A binder to NifW, the nitrogenase-stabilizing protein of Gloeothece citriformis, faces a mixed surface: nonpolar side chains on helices, acids and bases beside them, and a loop with exposed polar groups. The problem is to cover the greasy parts without leaving buried polar atoms unpaired. All structures and outcomes here come from computational prediction, and none was measured.

Target: MMTTAKTFAEFKTLTDTEDYLQFFGIAYDQGFVNVNRLHILKQFSKLIEEVDAAFPTLSETEKLEKYGQAFEEAYELFKTSSPLETKLFKVFQEKPKDVVFLKDLTK

Starting binder: SYEEVLDVFKGYGFVDDVGNHEVLMIRAKEILDDMIEDVETSDPLLRPIFYKAILRLMDDLLKYGFLSQENFDYYEDLIKEKQAQQ

Backbone model:
């Protein structure tokens, strides 16, 4: 018999990425977390917005289950996908359209 | 580690800037600005974990010279102010 149950109130007290991983029972590599912490959290934020939009009437217990699935997906995404291929990572690779470089004028 | 910090920059699409320390100092501020803006528009539920992650990155950026002490103090004060408004 478990002496503690996973609750949404307990989830709200967690303040570190490793706390989320441990809370949801996700085995993890510390070096991977050190590099990808912000990306995992940003993806998680996106996924829970989608969960809340798709399932607006879930109980807190049901919502927590969806959040755990979302966090695992967020963690796993960057194991199998290049960070450079996501929308977030390509925003700084585009040149401003209103900027004319001097070399372009001398062609 | 230093290599882990470089991998963070690569994850933001700045792979071509790796090897240019001065450019990475500029990119560090761009990353921090973007993340703090994202926290302000994110679910309040996630704000504490986001701010902690940003502060952890700031510690590493300072340690390896990609963030000046002046800019570190600026962002730390900004984060404290935003947390007090929560």
């Amino acid at each position: 018999m478990m002496t503690t149950a996973k609750t949404f109130a307990e989830f709200k007290t967690l303040t570190d990425t490793e706390d989320y991983l441990q809370f949801f029972g996700i085995a993890y590599d510390q070096g991977f977390v050190n590099v990808n912490r912000l990306h995992i959290l940003k993806q998680f934020s996106k996924l829970i917005e989608e969960v809340d939009a798709a399932f607006p009437t879930l109980s807190e217990t049901e919502k927590l289950e969806k959040y755990g699935q979302a966090f695992e997906e967020a963690y796993e995404l960057f194991k199998t996908s290049s960070p450079l291929e996501t929308k977030l990572f390509k925003v700084f690779q585009e040149k401003p359209k209103d900027v004319v470089f001097l070399k372009d004028l001398t062609k | 580690s230093y290599e882990e910090v470089l991998d963070v920059f690569k994850g933001y699409g700045f792979v071509d800037d790796v090897g240019n320390h001065e450019v990475l100092m500029i990119r560090a501020k761009e990353i921090l600005d973007d993340m703090i803006e994202d926290v302000e528009t994110s679910d309040p539920l996630l704000r504490p974990i986001f701010y902690k992650a940003i502060l952890r990155l700031m510690d590493d950026l300072l340690k390896y010279g990609f963030l000046s002490q002046e800019n570190f103090d600026y962002y730390e004060d900004l984060i404290k102010e935003k947390q007090a408004q929560q």

The 86-residue binder starts with helix 1 against target N34, V35 and H39, helix 2 against target L38 and K42, and helix 3 across the patch around target Y20 and L41. Each variant is built on the best design so far and compared with it. Mutations always refer to the binder.

The first variant is A53D, in helix 3, and the predicted effect is negative. Like the alanine, the aspartate lies against target R37 and L38, but it forms no salt bridge, so it may be paying to bury an unpaired charge. Binder E4 and V8 also lose touch with target V35. Alanine stays.

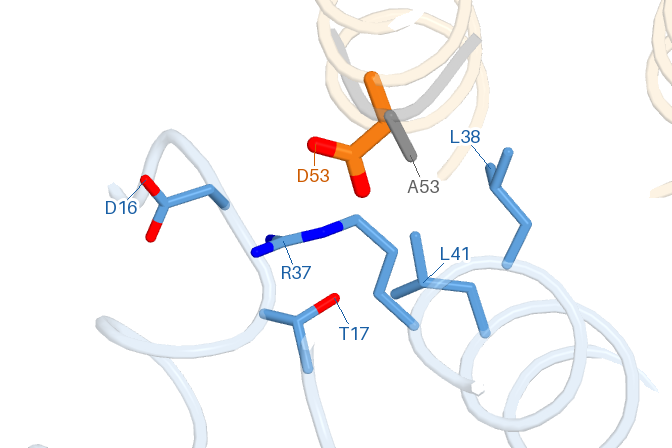
A53D, with the old side chain in gray, the new one in orange and target D16, T17, R37, L38 and L41 in blue. Each close-up shows one of several predicted models, with close polar atoms joined by dashes; the discussion ignores those that don't recur across predictions.

S42N+I49M has a neutral predicted effect. In the loop before helix 3, binder N42 hydrogen-bonds to target K42 and S45, where serine only grazed S45. Binder M49 keeps most of the isoleucine's neighbors but loses target T17. A salt bridge from binder D34 to target K42 also goes, perhaps offsetting the new bonds. Neither mutation is kept.

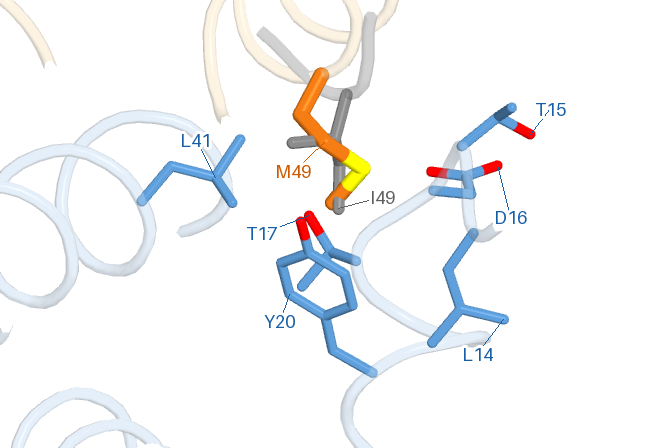
I49M beside target L14, T15, D16, T17, Y20 and L41.

For Y12L+I49F, the predicted effect is strongly negative. In helix 1, L12 retains the contact with target H39 and adds F89 and F92. Binder F49 meets the same residues as isoleucine, but nearby L46 loses target Y20 and binder F50 loses target K42. The rigid ring may crowd helix 3, although the two mutations cannot be separated. Both are dropped.

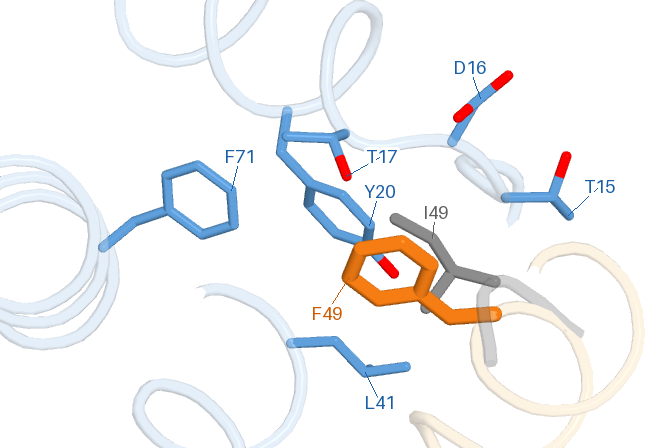
I49F among target T15, D16, T17, Y20, L41 and F71.

With I49S alone, the predicted effect is positive. Serine still touches target T15, Y20 and L41, and now hydrogen-bonds to Y20 and to the backbone of target L14 and T15. A small hydroxyl group plausibly satisfies polar atoms that isoleucine could only cover. This becomes the best design so far.

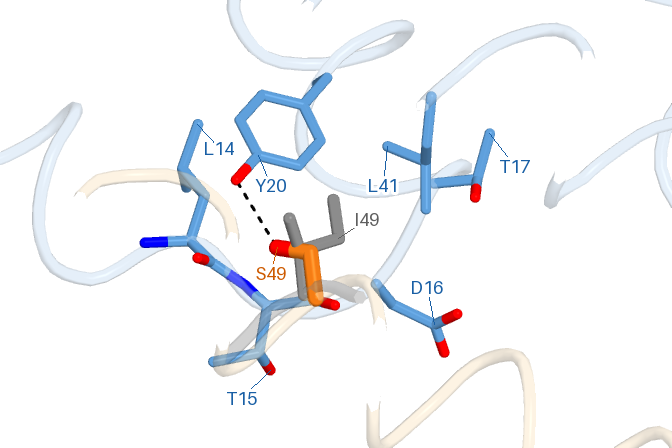
I49S with target L14, T15, D16, T17, Y20 and L41.

D7I+V8L+G13Y alters helix 1 and the following loop, with a negative predicted effect. Binder I7 stays on target V35, but L8 only brushes that residue, which valine had rested against. Binder Y13 reaches target F92, where glycine had no steady partner. The binder shifts and its D38 loses the salt bridge to target K42, possibly because of the added bulk. The set is discarded.

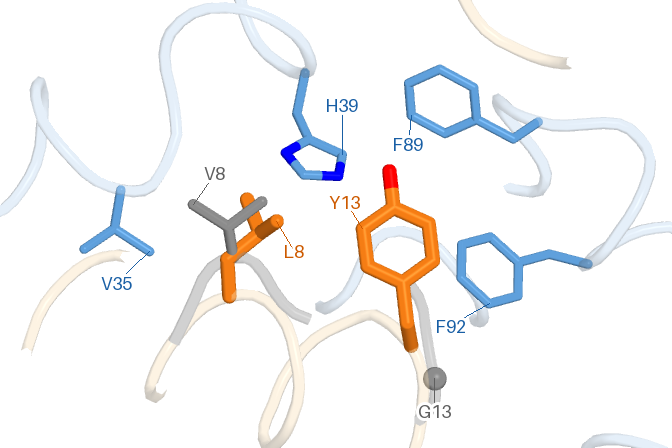
G13Y and V8L near target V35, H39, F89 and F92, with the old binder overlaid on the new pose.

The predicted effect of T41N, at the end of helix 2, is slightly negative. Neither side chain contacts the target consistently, so there is no direct explanation, though binder A53 and I54 slip away from target L38. Threonine stays.

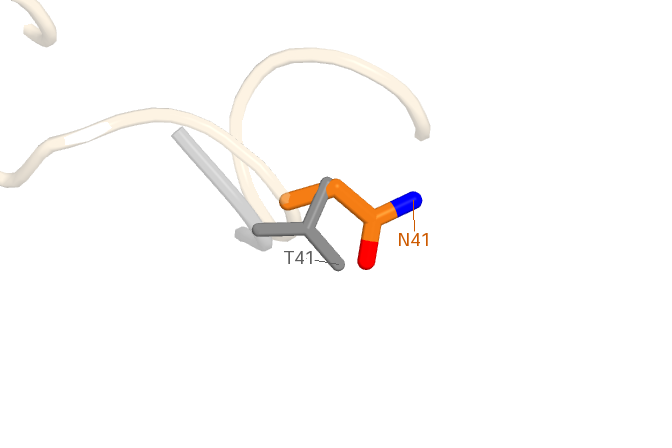
T41N, with no target residue near enough to draw.

G11S+Y12F, in helix 1, gives a positive predicted effect. Glycine hardly reached target H39, whereas S11 sits against it and forms a hydrogen bond. Binder F12 keeps the tyrosine's contact with that histidine and adds target L38. Either a polar partner for the imidazole or a more nonpolar ring beside the leucine could be responsible. Both mutations join I49S in the best design so far.

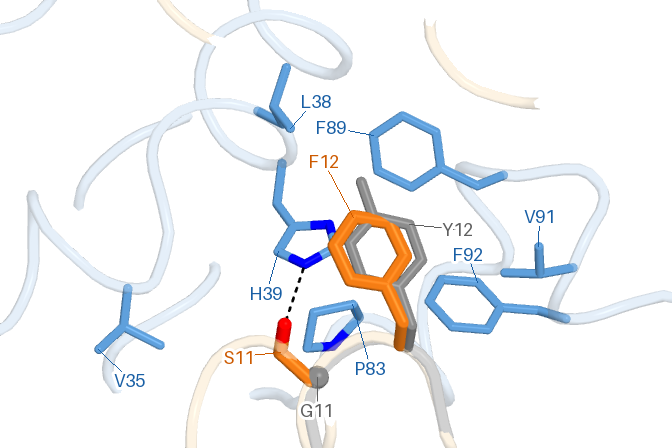
G11S and Y12F near target V35, L38, H39 and F89, with the old binder overlaid on the new pose.

For F14Y+D38E+T41N, the predicted effect is neutral. The longer E38 in helix 2 settles against target K42, which the aspartate only skims in this background. Binder positions 14 and 41 have no steady target contact before or after. None of these is carried forward.

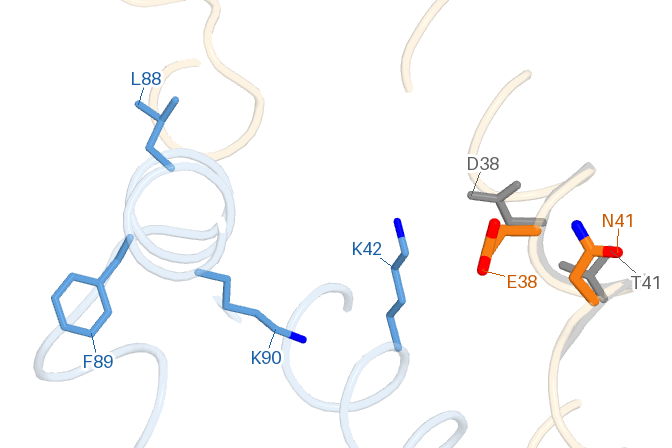
D38E and T41N with target K42, L88, F89 and K90.

M35T+A53D comes out neutral in prediction. The short T35 gives up most of methionine's contact with target L38. Binder D53 this time forms a salt bridge with target R37 and a hydrogen bond with T17, while lying near the like charge of target D16. Having polar partners may explain why aspartate is tolerated here, but both the background and the companion mutation differ from the first variant. The pair is set aside.

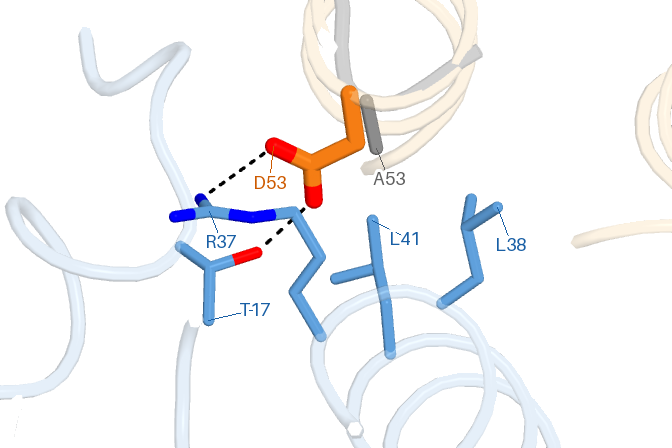
A53D next to target T17, R37, L38 and L41.

V15E+V23L+S42I has a slightly positive predicted effect. Binder positions 15 and 23 lack steady target contacts in either form. In the loop, I42 rests on target K42 and S45, while binder F50 trades those same residues for target L38. Covering the lysine's hydrocarbon stem is a plausible benefit, though S42I is not tested alone. All three enter the best design so far.

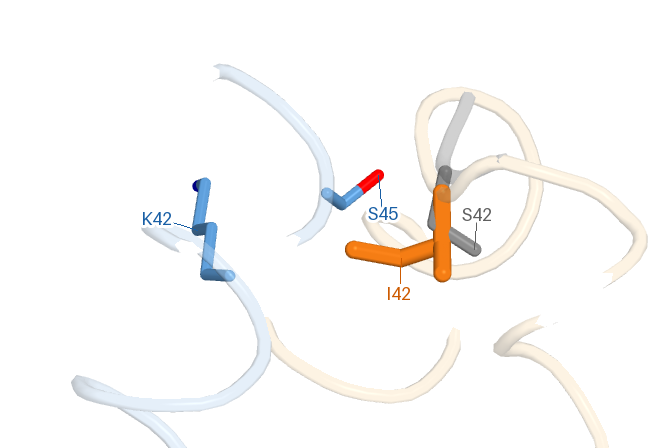
S42I beside target K42 and S45.

The predicted effect of M35L is neutral. Leucine preserves the helix 2 contact with target L38 and also reaches F89, so one nonpolar side chain seems to stand in for the other. Methionine is retained.

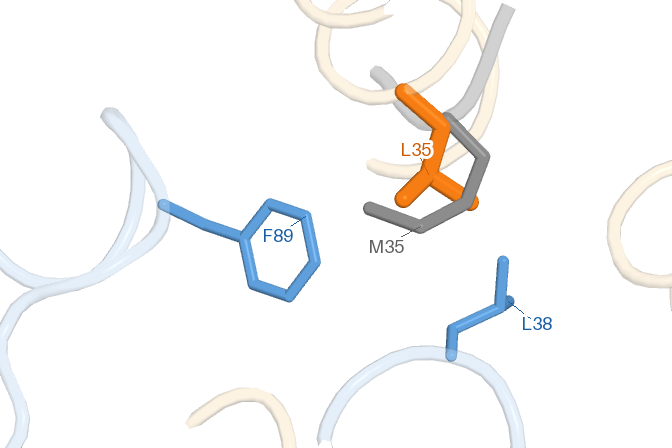
M35L with target L38 and F89.

M35A+S49V+R56Y leaves the prediction essentially unchanged. Binder A35 scarcely reaches target L38, and V49 occupies the serine's site without its hydrogen bonds. In helix 3, Y56 replaces the salt bridge to target D16 with a hydrogen bond and removes a positive charge beside target R37. Gains and losses may cancel, or the serine's bonds may matter less than its small size. Nothing is kept.

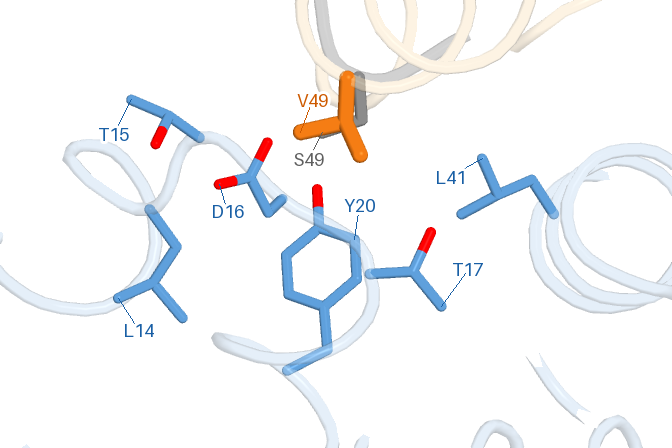
S49V among target L14, T15, D16, T17, Y20 and L41.

For the loop mutation D43Y, the predicted effect is neutral. Aspartate sat near the acidic target residues E49 and D52. Tyrosine removes that like charge, keeps the backbone hydrogen bond to target S45, and bonds to target D52 and Y67. The contacts do not explain why no gain follows, and aspartate stays.

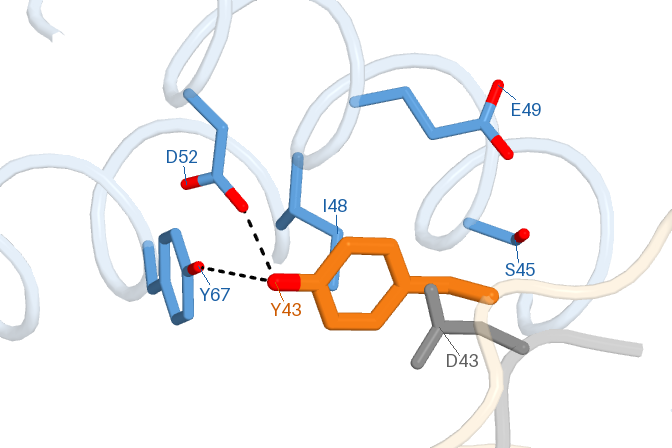
D43Y facing target S45, I48, E49, D52 and Y67.

M35A+D38E+D43H has no net predicted effect. Binder H43 hydrogen-bonds to target D52, and binder E38 maintains the salt bridge to target K42 while adding F89. Alanine again gives up most of the contact with target L38, which might offset those additions. The best design so far stands.

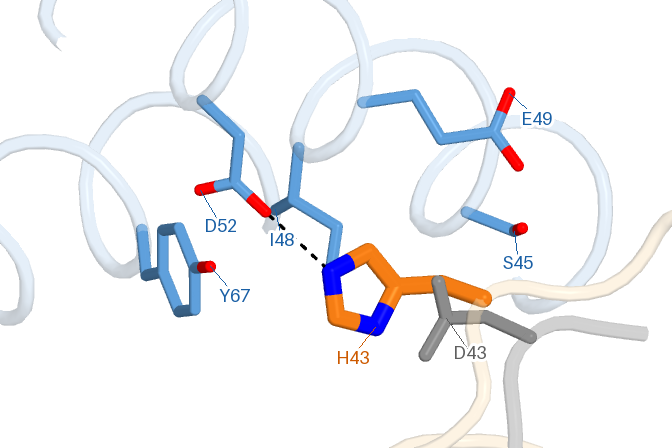
D43H facing target S45, I48, E49, D52 and Y67.

With F12N+E15R+M35H, the predicted effect is neutral. Binder N12 makes only glancing contact with target H39, though the backbone of binder S11 gains a hydrogen bond to it. Binder position 15 remains without a steady partner, and H35 takes methionine's place on target L38. A ring at position 12 appears dispensable here, which hints that I49F was the costlier half of Y12L+I49F. The mutations are not adopted.

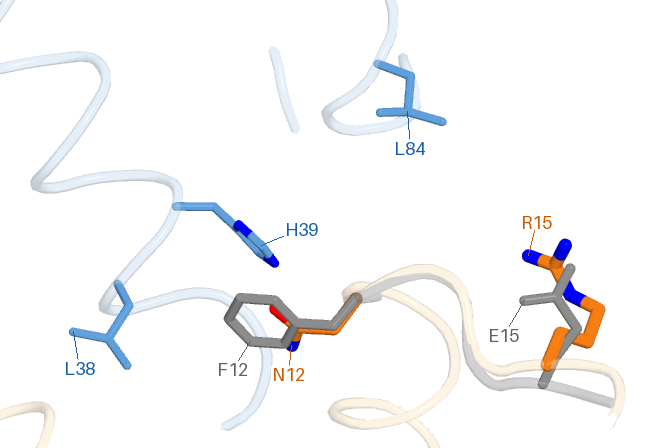
F12N and E15R with target L38, H39 and L84.

L45V, early in helix 3, is predicted to be neutral. Valine keeps the contact with target K12 and exchanges target F8 for F11, suggesting that this patch accepts either aliphatic side chain. Leucine stays.

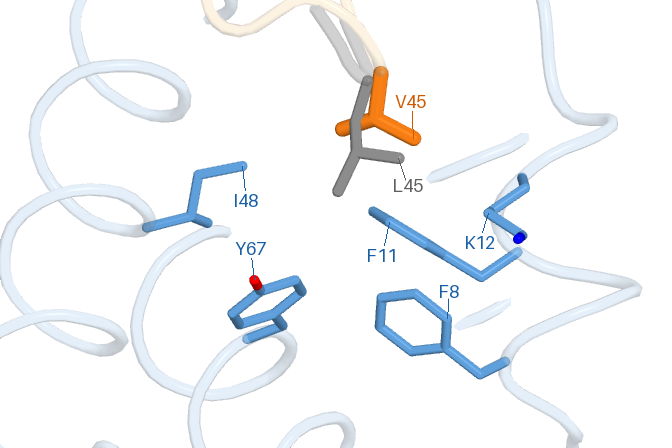
L45V near target F8, F11, K12, I48 and Y67.

The best design overall carries G11S+Y12F+V15E+V23L+S42I+I49S. It ranks far above the start in predicted binding, and its interface is modelled with confidence.

Final binder: SYEEVLDVFKSFGFEDDVGNHELLMIRAKEILDDMIEDVETIDPLLRPSFYKAILRLMDDLLKYGFLSQENFDYYEDLIKEKQAQQ

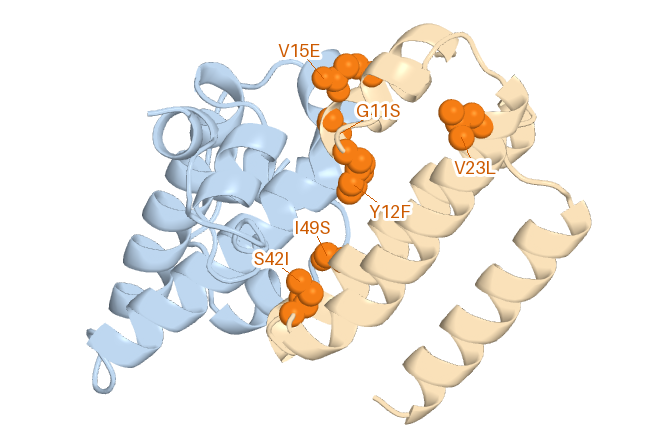
The final complex, with the target in pale blue, the binder in pale orange and side chains that differ from the start as orange spheres.

The predictions favor a binder whose helix 3 carries the interface, with nonpolar L45, L46 and F50 covering target F8, Y20, L38, L41, F44 and I48, and basic binder K52 and R56 pairing with target D16. Binder position 49 does best with a small side chain: serine, bonded to the target's loop backbone and Y20, gives the only gain traced to a single mutation, although valine is tolerated alongside other changes. In helix 1, S11 and F12 are favored as a pair at target H39. Around target K42, the preferred design supplies an acid at binder position 38 and, on weaker evidence, a nonpolar residue at 42.

Binder positions 35, 43 and 45 accept the substitutions tried, and extra hydrogen bonds at 43 bring no predicted gain. The predictions argue against an unpaired acid at 53 and, with less certainty because those mutations came in groups, against a bulky ring at 49 or added bulk at 8 and 13.